# Mutating a minibinder against a NadR/Ttd14 AAA domain-containing protein

A phenylalanine on a target loop is the most distinctive residue of this site, with several binder side chains gathered around it. The target is a NadR/Ttd14 AAA domain-containing protein from Enterobacteriaceae, possibly a single domain of it, and the binder is an 89-residue helical minibinder. All structures and outcomes are computed rather than measured, with each comparison reflecting how a prediction model scores the interface.

Target sequence: MTMKTNPRIILTGGPCAGKSTLLHTLKKQGFCCQEESGRAIIQNQKRIGGPGLPSVSPLLFAELMLTLDIRGWHQAQNSPTMVFYDRGIPDIAGYLTLVGETVPDHLINAIHHFRYASTVILLPPWRAIYHQDNERKQSWDEAVRTYEAMVRTYQHYGYQLYTLPFASVNARMEQLIDKIRSIKTTEG

Starting binder sequence: MSPRLRDLHTRAENILQALADGDDPKAIRKDLASLFNDFNDMIEDEDKRAAREQGKTEPEIIDQFGLTPFEQQLFNMIVQAFFLLLAQQ

A model of the two together, with the target as the first chain:
């Protein structure tokens, strides 16, 4: 009975979609969250002079993300509640396709093996949030293309996508929780 | 519904029809991206007007933000179009 529901809930989409604010609010409400891996990798690789950066070696950067994301996947087995993931292993494949790299077979195998809840929460880019980011380096067109890559990727790997509307962070959180609860009711 | 919102709804309907008809996905993607940009521009213009009329800051307006029913319908049509387009690839 208790083993039928996967506690691992992915939030994905483009940048500038309010995902970080939503995750911050979830944490303040006591929900377990797993941060995305890419930012920490970039910071630490720069600190040590490592080549695992998107600008230097996209495939090595992807391997580093995969390693951390598999660790984060296992950590939810000890969680007493659902765990919200700021992106997941499939996002790595979306990233590789976006930069023109072939997705390696072992990443495809990892995506099939380390599954998340079948419904994935999607946040599209939002112009008001894009304008608030004064230090952003991506263009709006790049934000939309990242969103498209994530939609294509998650559909390809058999996930169902649920889109949060443009709404306040509290309204988005309520809609997210209601959606997850409705899925458990219909699947349970 | 305003003429601006009505025009965007018509474009969304045309895009969904083009997807159903099997039209060129590259042309559809261009139209869809343009529609999504124009939808975002309309929403941003509404937020700026509301802030002026109420004397509120943008964070206060965003904290209370909600799409009208017709705007939500249009948003859902745009999301559906992205899902249909990108599943074909």
């Amino acid at each position: 009975m208790t083993m039928k529901t996967n506690p691992r809930i992915i939030l994905t989409g483009g940048p500038c979609a309010g995902k970080s604010t939503l995750l911050h609010t979830l944490k303040k409400q006591g929900f377990c969250c797993q941060e995305e891996s890419g930012r920490a990798i970039i910071q630490n690789q720069k600190r040590i002079g490592g080549p695992g950066l998107p600008s230097v070696s996209p495939l090595l950067f992807a391997e580093l993300m995969l390693t951390l994301d598999i660790r984060g996947w296992h950590q939810a087995q000890n969680s007493p509640t659902m765990v919200f993931y700021d992106r997941g292993i499939p996002d790595i494949a979306g990233y590789l396709t976006l930069v023109g790299e072939t997705v390696p077979d072992h990443l495809i195998n990892a995506i099939h093996h380390f599954r998340y809840a079948s419904t994935v929460i999607l946040l599209p880019p939002w112009r008001a949030i894009y304008h608030q980011d004064n230090e952003r380096k991506q263009s709006w067109d790049e934000a939309v293309r990242t969103y498209e890559a994530m939609v294509r990727t998650y559909q390809h790997y058999g996930y169902q996508l649920y889109t949060l509307p443009f709404a306040s962070v509290n309204a988005r959180m309520e809609q997210l929780i209601d959606k997850i609860r409705s899925i458990k009711t219909t699947e349970g | 519904m305003s003429p601006r919102l009505r025009d965007l709804h018509t474009r969304a309907e045309n895009i969904l029809q083009a997807l159903a008809d099997g039209d060129d996905p590259k042309a559809i993607r261009k139209d869809l991206a343009s529609l999504f940009n124009d939808f975002n521009d309309m929403i941003e213009d509404e937020d700026k007007r509301a802030a002026r009329e109420q004397g509120k800051t943008e964070p206060e307006i965003i904290d209370q933000f909600g799409l009208t029913p017709f705007e939500q319908q249009l948003f859902n049509m745009i999301v559906q179009a992205f899902f249909l387009l990108l599943a074909q690839q």

Each mutant is built on and compared with the parent sequence, meaning the best design so far.

## Gln64 to Ile

Binder Gln64, in helix 3, only grazes target Ser168. With Ile here, the mutant is far inferior by the score and is dropped. It has no reliably predicted binding position, a loss that the faint original contact does not explain.

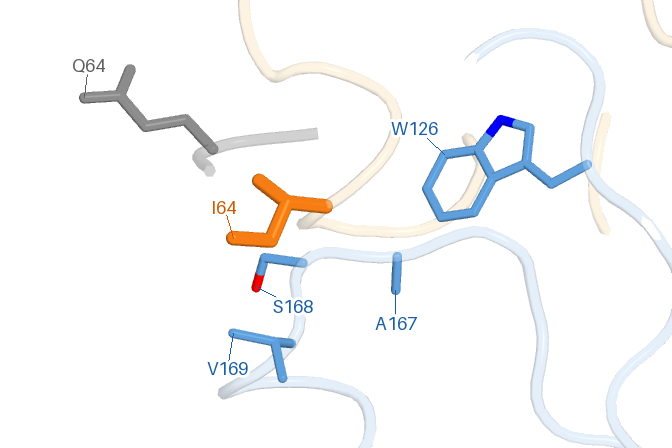
Gln64 to Ile, overlaid on the parent's pose near target Trp126 and Ser168, with the old side chain gray, the new one orange and target residues blue. Here and below, any dashes link polar atoms that lie close in one sampled model; a bond that most other predictions lack is treated as absent in the text.

## Leu67 to Ile

Ile replaces Leu67, a binder loop residue that brushes target Phe166. By the score, the result is far inferior, so Leu stays. The model cannot place this binder with confidence. Branching closer to the backbone may disturb the loop, though the contacts do not establish this.

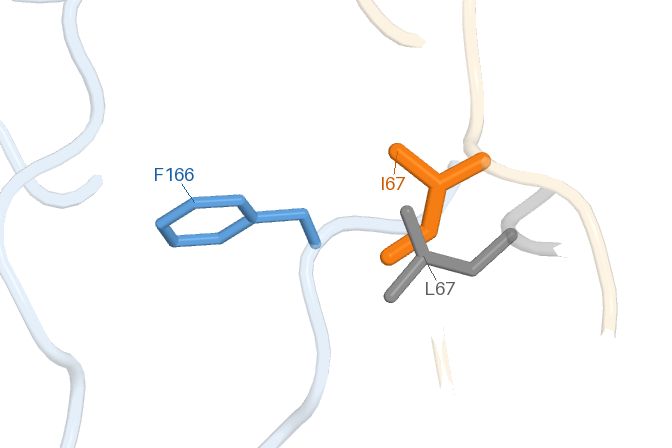
Leu67 to Ile, shown with target Phe166.

## Asp63 to Leu and Phe75 to Trp

Binder Asp63, in helix 3, lightly touches target Ser168, while Phe75 in helix 4 rests against target Pro124, Thr163, Leu164, Pro165 and Phe166. The double mutant scores as far inferior and is discarded. No dependable complex emerges. Trp may be too bulky for that enclosed space, but the two mutations cannot be judged separately.

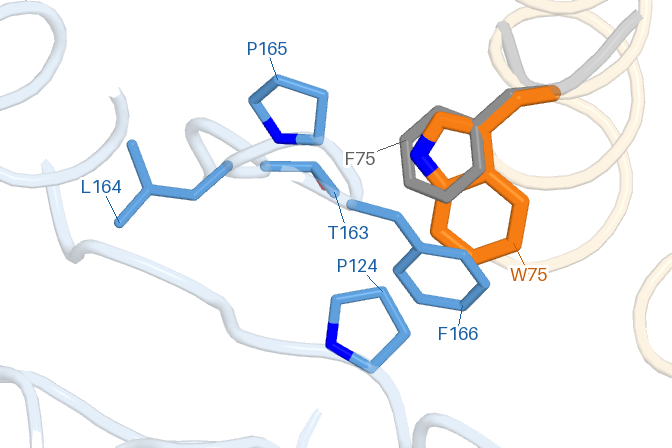
Phe75 to Trp, overlaid on the parent's pose among target Pro124 and Thr163 through Phe166.

## Phe83 to His

In binder helix 4, Phe83 contacts target Leu122, Val151 and Leu161 and makes a backbone hydrogen bond to Gln155. The His mutant is superior by the score and becomes the parent sequence.

His83 keeps the Gln155 bond and the Leu161 contact, and binder Glu44 gains packing against target His131. A smaller, more polar ring may suit this boundary between hydrophobic side chains and a glutamine, even though it touches less of the target.

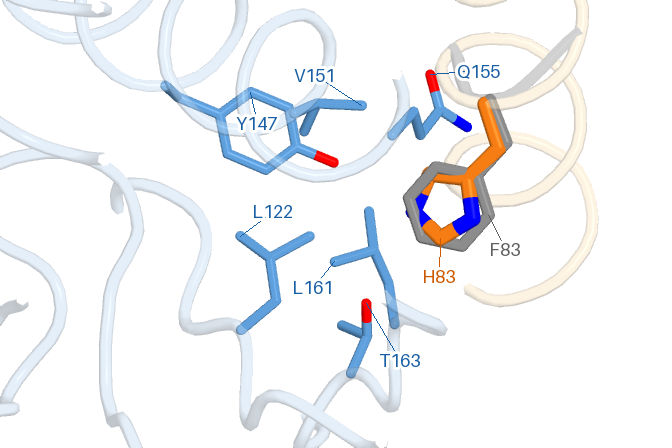
Phe83 to His, with target Leu122, Val151, Gln155 and Leu161.

## Phe39 to Val

Binder Phe39, in helix 2, lies against target Phe166. Val makes the design far inferior by the score, and Phe is retained. The mutant's placement is uncertain. In this parent sequence, so short a side chain may leave too little hydrophobic packing around the target's ring.

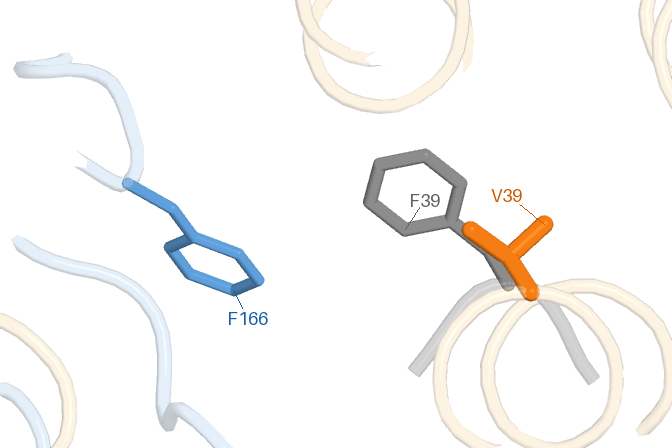
Phe39 to Val, overlaid on the parent's pose beside target Phe166.

## Asp47 to Ile

Asp47, in binder helix 2, has no consistent contact with the target. The score rates the Ile mutant far superior, and it is carried forward.

Ile47 just reaches target Trp126 and Ala128. Binder Ile43 now meets target Phe166, and binder Glu44 trades its contacts with target His131 for a salt bridge to Arg127. Binder Asn37 loses a hydrogen bond to that arginine. Removing a charge beside a nonpolar patch plausibly helps the helix settle, since the light new touch alone seems too small for the gain.

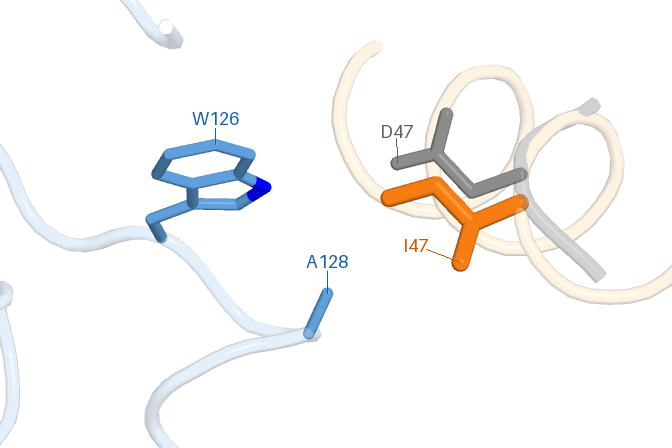
Asp47 to Ile, with target Trp126 and Ala128.

## Phe39 to Ile

Binder Phe39, still against target Phe166, now becomes Ile. This mutant is about level by the score and is not adopted. Ile39 makes no lasting target contact, so the ring appears dispensable here. Ile may fill space better than Val, or binder Ile43 may now compensate at Phe166. Because the parent sequences differ, either reading is possible.

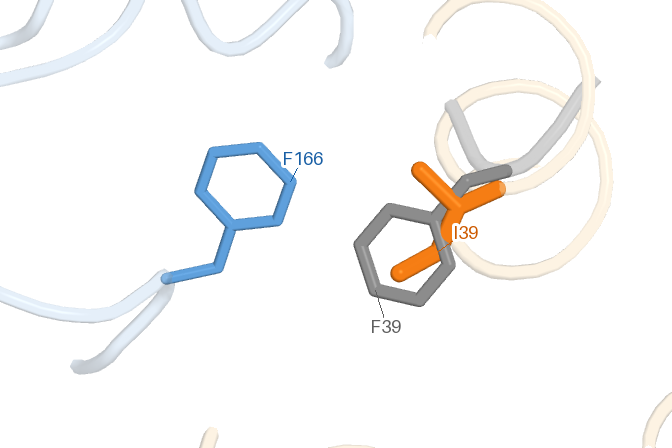
Phe39 to Ile, shown with target Phe166.

## Leu86 to Val

Leu86, in binder helix 4, leans on target Glu148, Val151 and Arg152. Shortening it to Val leaves the score essentially unchanged, and Leu remains. Val86 reaches the same residues, although binder Ile43 leaves target Phe166 and binder Ala87 loses its backbone bond to target Gln155. Either aliphatic side chain seems adequate for this patch.

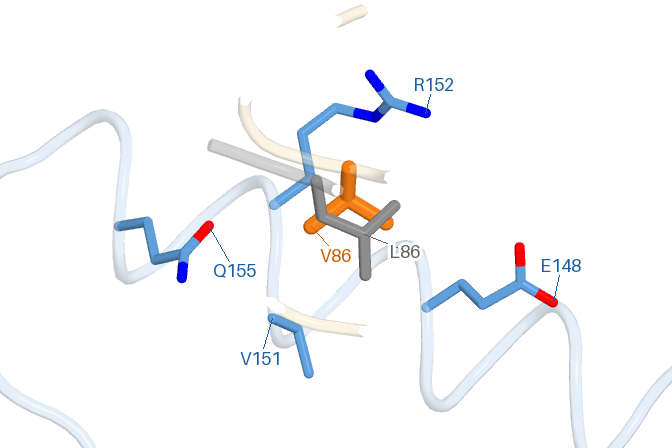
Leu86 to Val, with target Glu148, Val151, Arg152 and Gln155.

## Asn40 to Gln

Binder Asn40, in helix 2, hydrogen-bonds to the backbone of target Arg127 and nestles among Arg127, Trp140 and Phe166. Gln is comparable by the score, so the parent sequence stands. The longer amide keeps those contacts and adds a bond to the backbone of target Pro125. Binder Phe36, however, loses its packing with target Trp140 and Phe166, which may cancel the benefit.

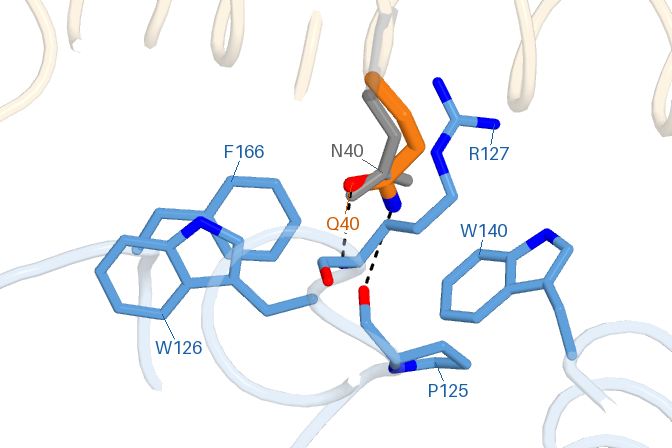
Asn40 to Gln, with target Pro125, Arg127, Trp140 and Phe166.

## Asn40 to Glu

An acid replaces the same binder amide, which sits by target Arg127, Trp140 and Phe166. The score hardly moves, and Asn is kept. Glu40 preserves the backbone bond and the packing, and also reaches target Trp126. That gain may be offset nearby, where binder Phe36 loses target Trp140 and binder Asn37 loses its bonds to target Arg127 and Trp140.

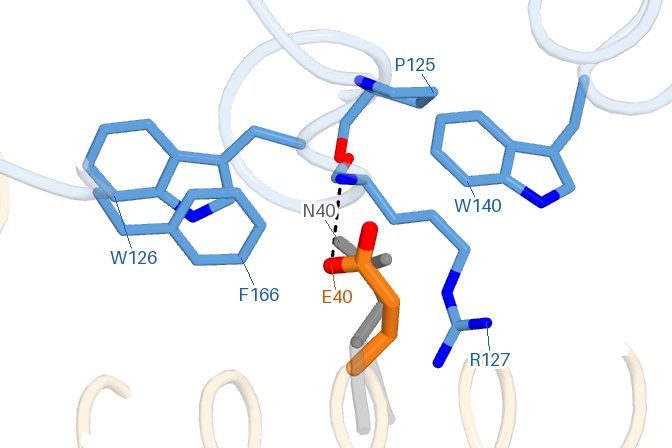
Asn40 to Glu, with target Trp126, Arg127, Trp140 and Phe166.

## Ala33 to Val and Glu44 to Tyr

Both mutations fall in binder helix 2, where Ala33 has no regular partner and Glu44 forms a salt bridge with target Arg127. Together they are superior by the score, and both enter the parent sequence.

Val33 meets target Val144, and Tyr44 lies across target Arg127, Ala128 and His131. Binder Ile47 settles against target Trp126, and binder Phe36 gains target Pro124. Binder Phe36 and Ile43 both leave target Phe166, and binder Asn37 loses its backbone bond to target Arg127. Broader packing probably outweighs the lost interactions, but neither mutation can be credited alone.

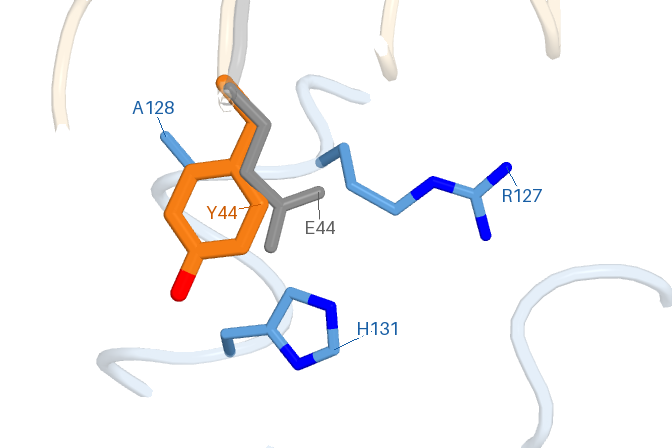
Glu44 to Tyr, with target Arg127, Ala128 and His131.

## Asn40 to Arg

Arg replaces binder Asn40, which still holds the backbone of target Arg127 beside Trp140 and Phe166. Far inferior by the score, this mutant is set aside.

Arg40 bonds instead to the backbone of target Ile129 and touches Ile129 and Trp140. Binder Tyr44 and Ile62 pick up target Tyr130, while the salt bridge from binder Asp41 to target Arg127 disappears, as does the contact of binder Val33 with target Val144. A long, positive side chain next to the target's arginine likely forces the interface to shift.

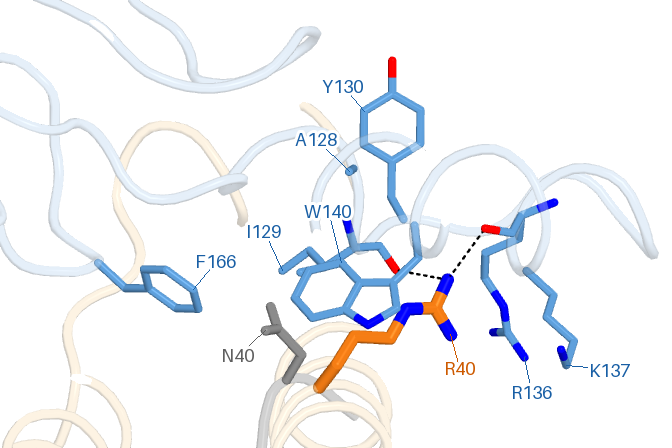
Asn40 to Arg, with target Ile129, Tyr130, Trp140 and Phe166.

## Asp63 to Glu and Ala87 to Arg

Binder Asp63 skims target Ser168, and binder Ala87, near the end of helix 4, makes a backbone hydrogen bond to target Gln155. The pair roughly ties with the parent sequence by the score and is not retained. Both contacts persist, probably because Glu preserves the charge and a backbone bond needs no particular side chain.

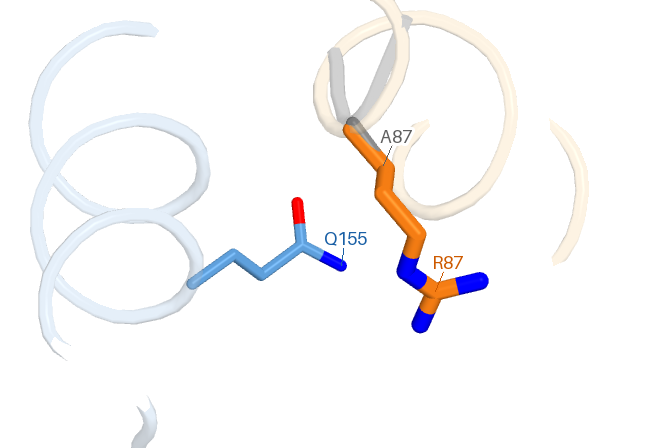
Ala87 to Arg, shown with target Gln155.

## Asn40 to Tyr and Asp63 to Leu

Binder Asn40 sits among target Arg127, Trp140 and Phe166, whereas binder Asp63 scarcely meets target Ser168. Mutating both gives a design far inferior by the score, and neither change is kept. The model finds no convincing arrangement. Tyr may crowd the space that Asn fits, but Leu63 also appears in an earlier far inferior mutant and could be responsible.

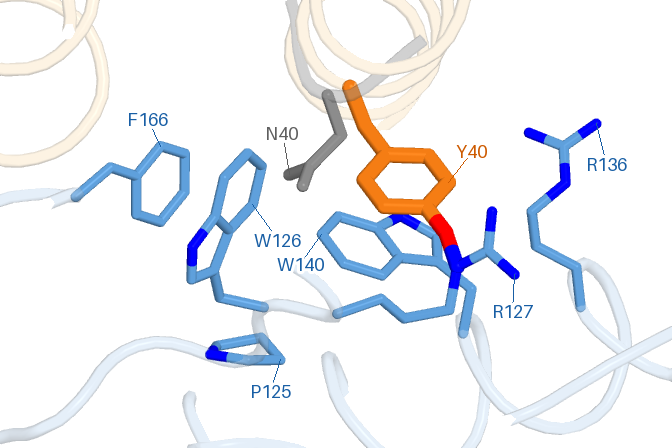
Asn40 to Tyr, overlaid on the parent's pose near target Arg127, Trp140 and Phe166.

## His83 to Arg

Binder His83 contacts target Leu161 and makes a backbone bond to Gln155. By the score, Arg is on a par with it, so His stays. Arg83 keeps both interactions, suggesting that a ring is unnecessary. Binder Ile62 and Gln89 gain contacts with target Gln132 and Arg152 respectively, while binder Ala87 loses its bond to Gln155.

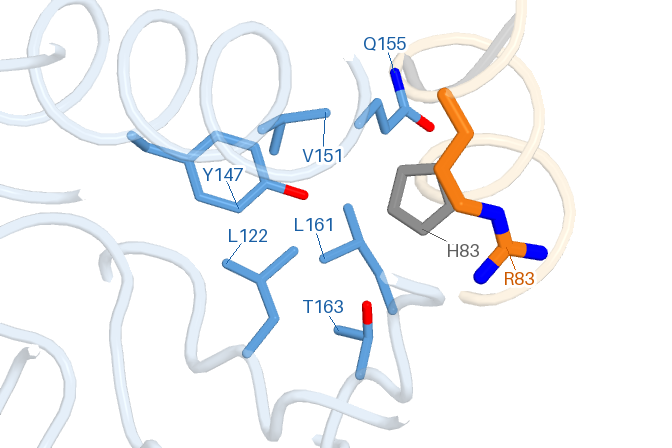
His83 to Arg, with target Leu122, Val151, Gln155 and Leu161.

## The resulting design

The best design carries Ala33 to Val, Glu44 to Tyr, Asp47 to Ile and Phe83 to His. It is far superior to the start by the score, and its interface is confidently predicted.

Final binder sequence: MSPRLRDLHTRAENILQALADGDDPKAIRKDLVSLFNDFNDMIYDEIKRAAREQGKTEPEIIDQFGLTPFEQQLFNMIVQAFHLLLAQQ

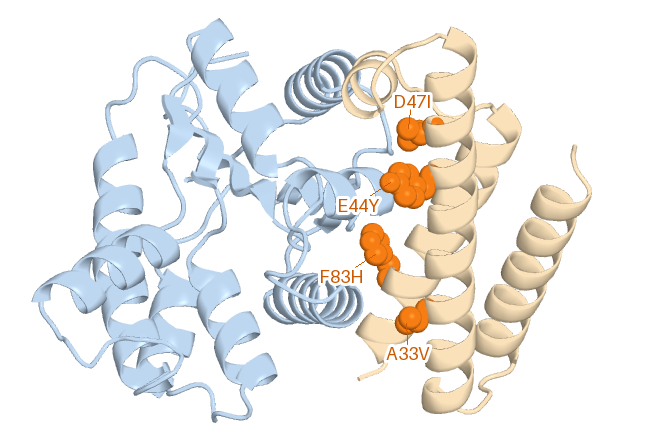
The whole final complex, with the target pale blue, the binder pale orange and the side chains that differ from the start as orange spheres.

## What this target wants from a binder

The predictions favor a largely hydrophobic face on binder helices 2 and 4. Binder Phe39, Phe75 and the loop residues Phe65 and Leu67 surround target Phe166, while binder Phe36 covers target Pro124, Pro125, Trp140 and Val144. Salt bridges from binder Arg29 and Asp41 to target Glu148 and Arg127 flank this face, though neither binder residue is mutated here.

On the binder, the predictions prefer nonpolar Ile over Asp at 47, beside target Trp126, and favor Val33 and Tyr44 as a pair. Position 83 does better with His than Phe, and Arg matches His. Position 86 accepts Leu or Val. Position 40 suits Asn, Gln or Glu, each able to bond to the backbone of target Arg127.

The modelled results argue against Arg40, Ile64 and Ile67 in the binder, so even positions with faint contacts deserve care. Val39 is also disfavored, although Ile39 is tolerated in a later parent sequence. Leu63 combined with either Trp75 or Tyr40 is predicted to bind far less well, with the blame in each pair unresolved.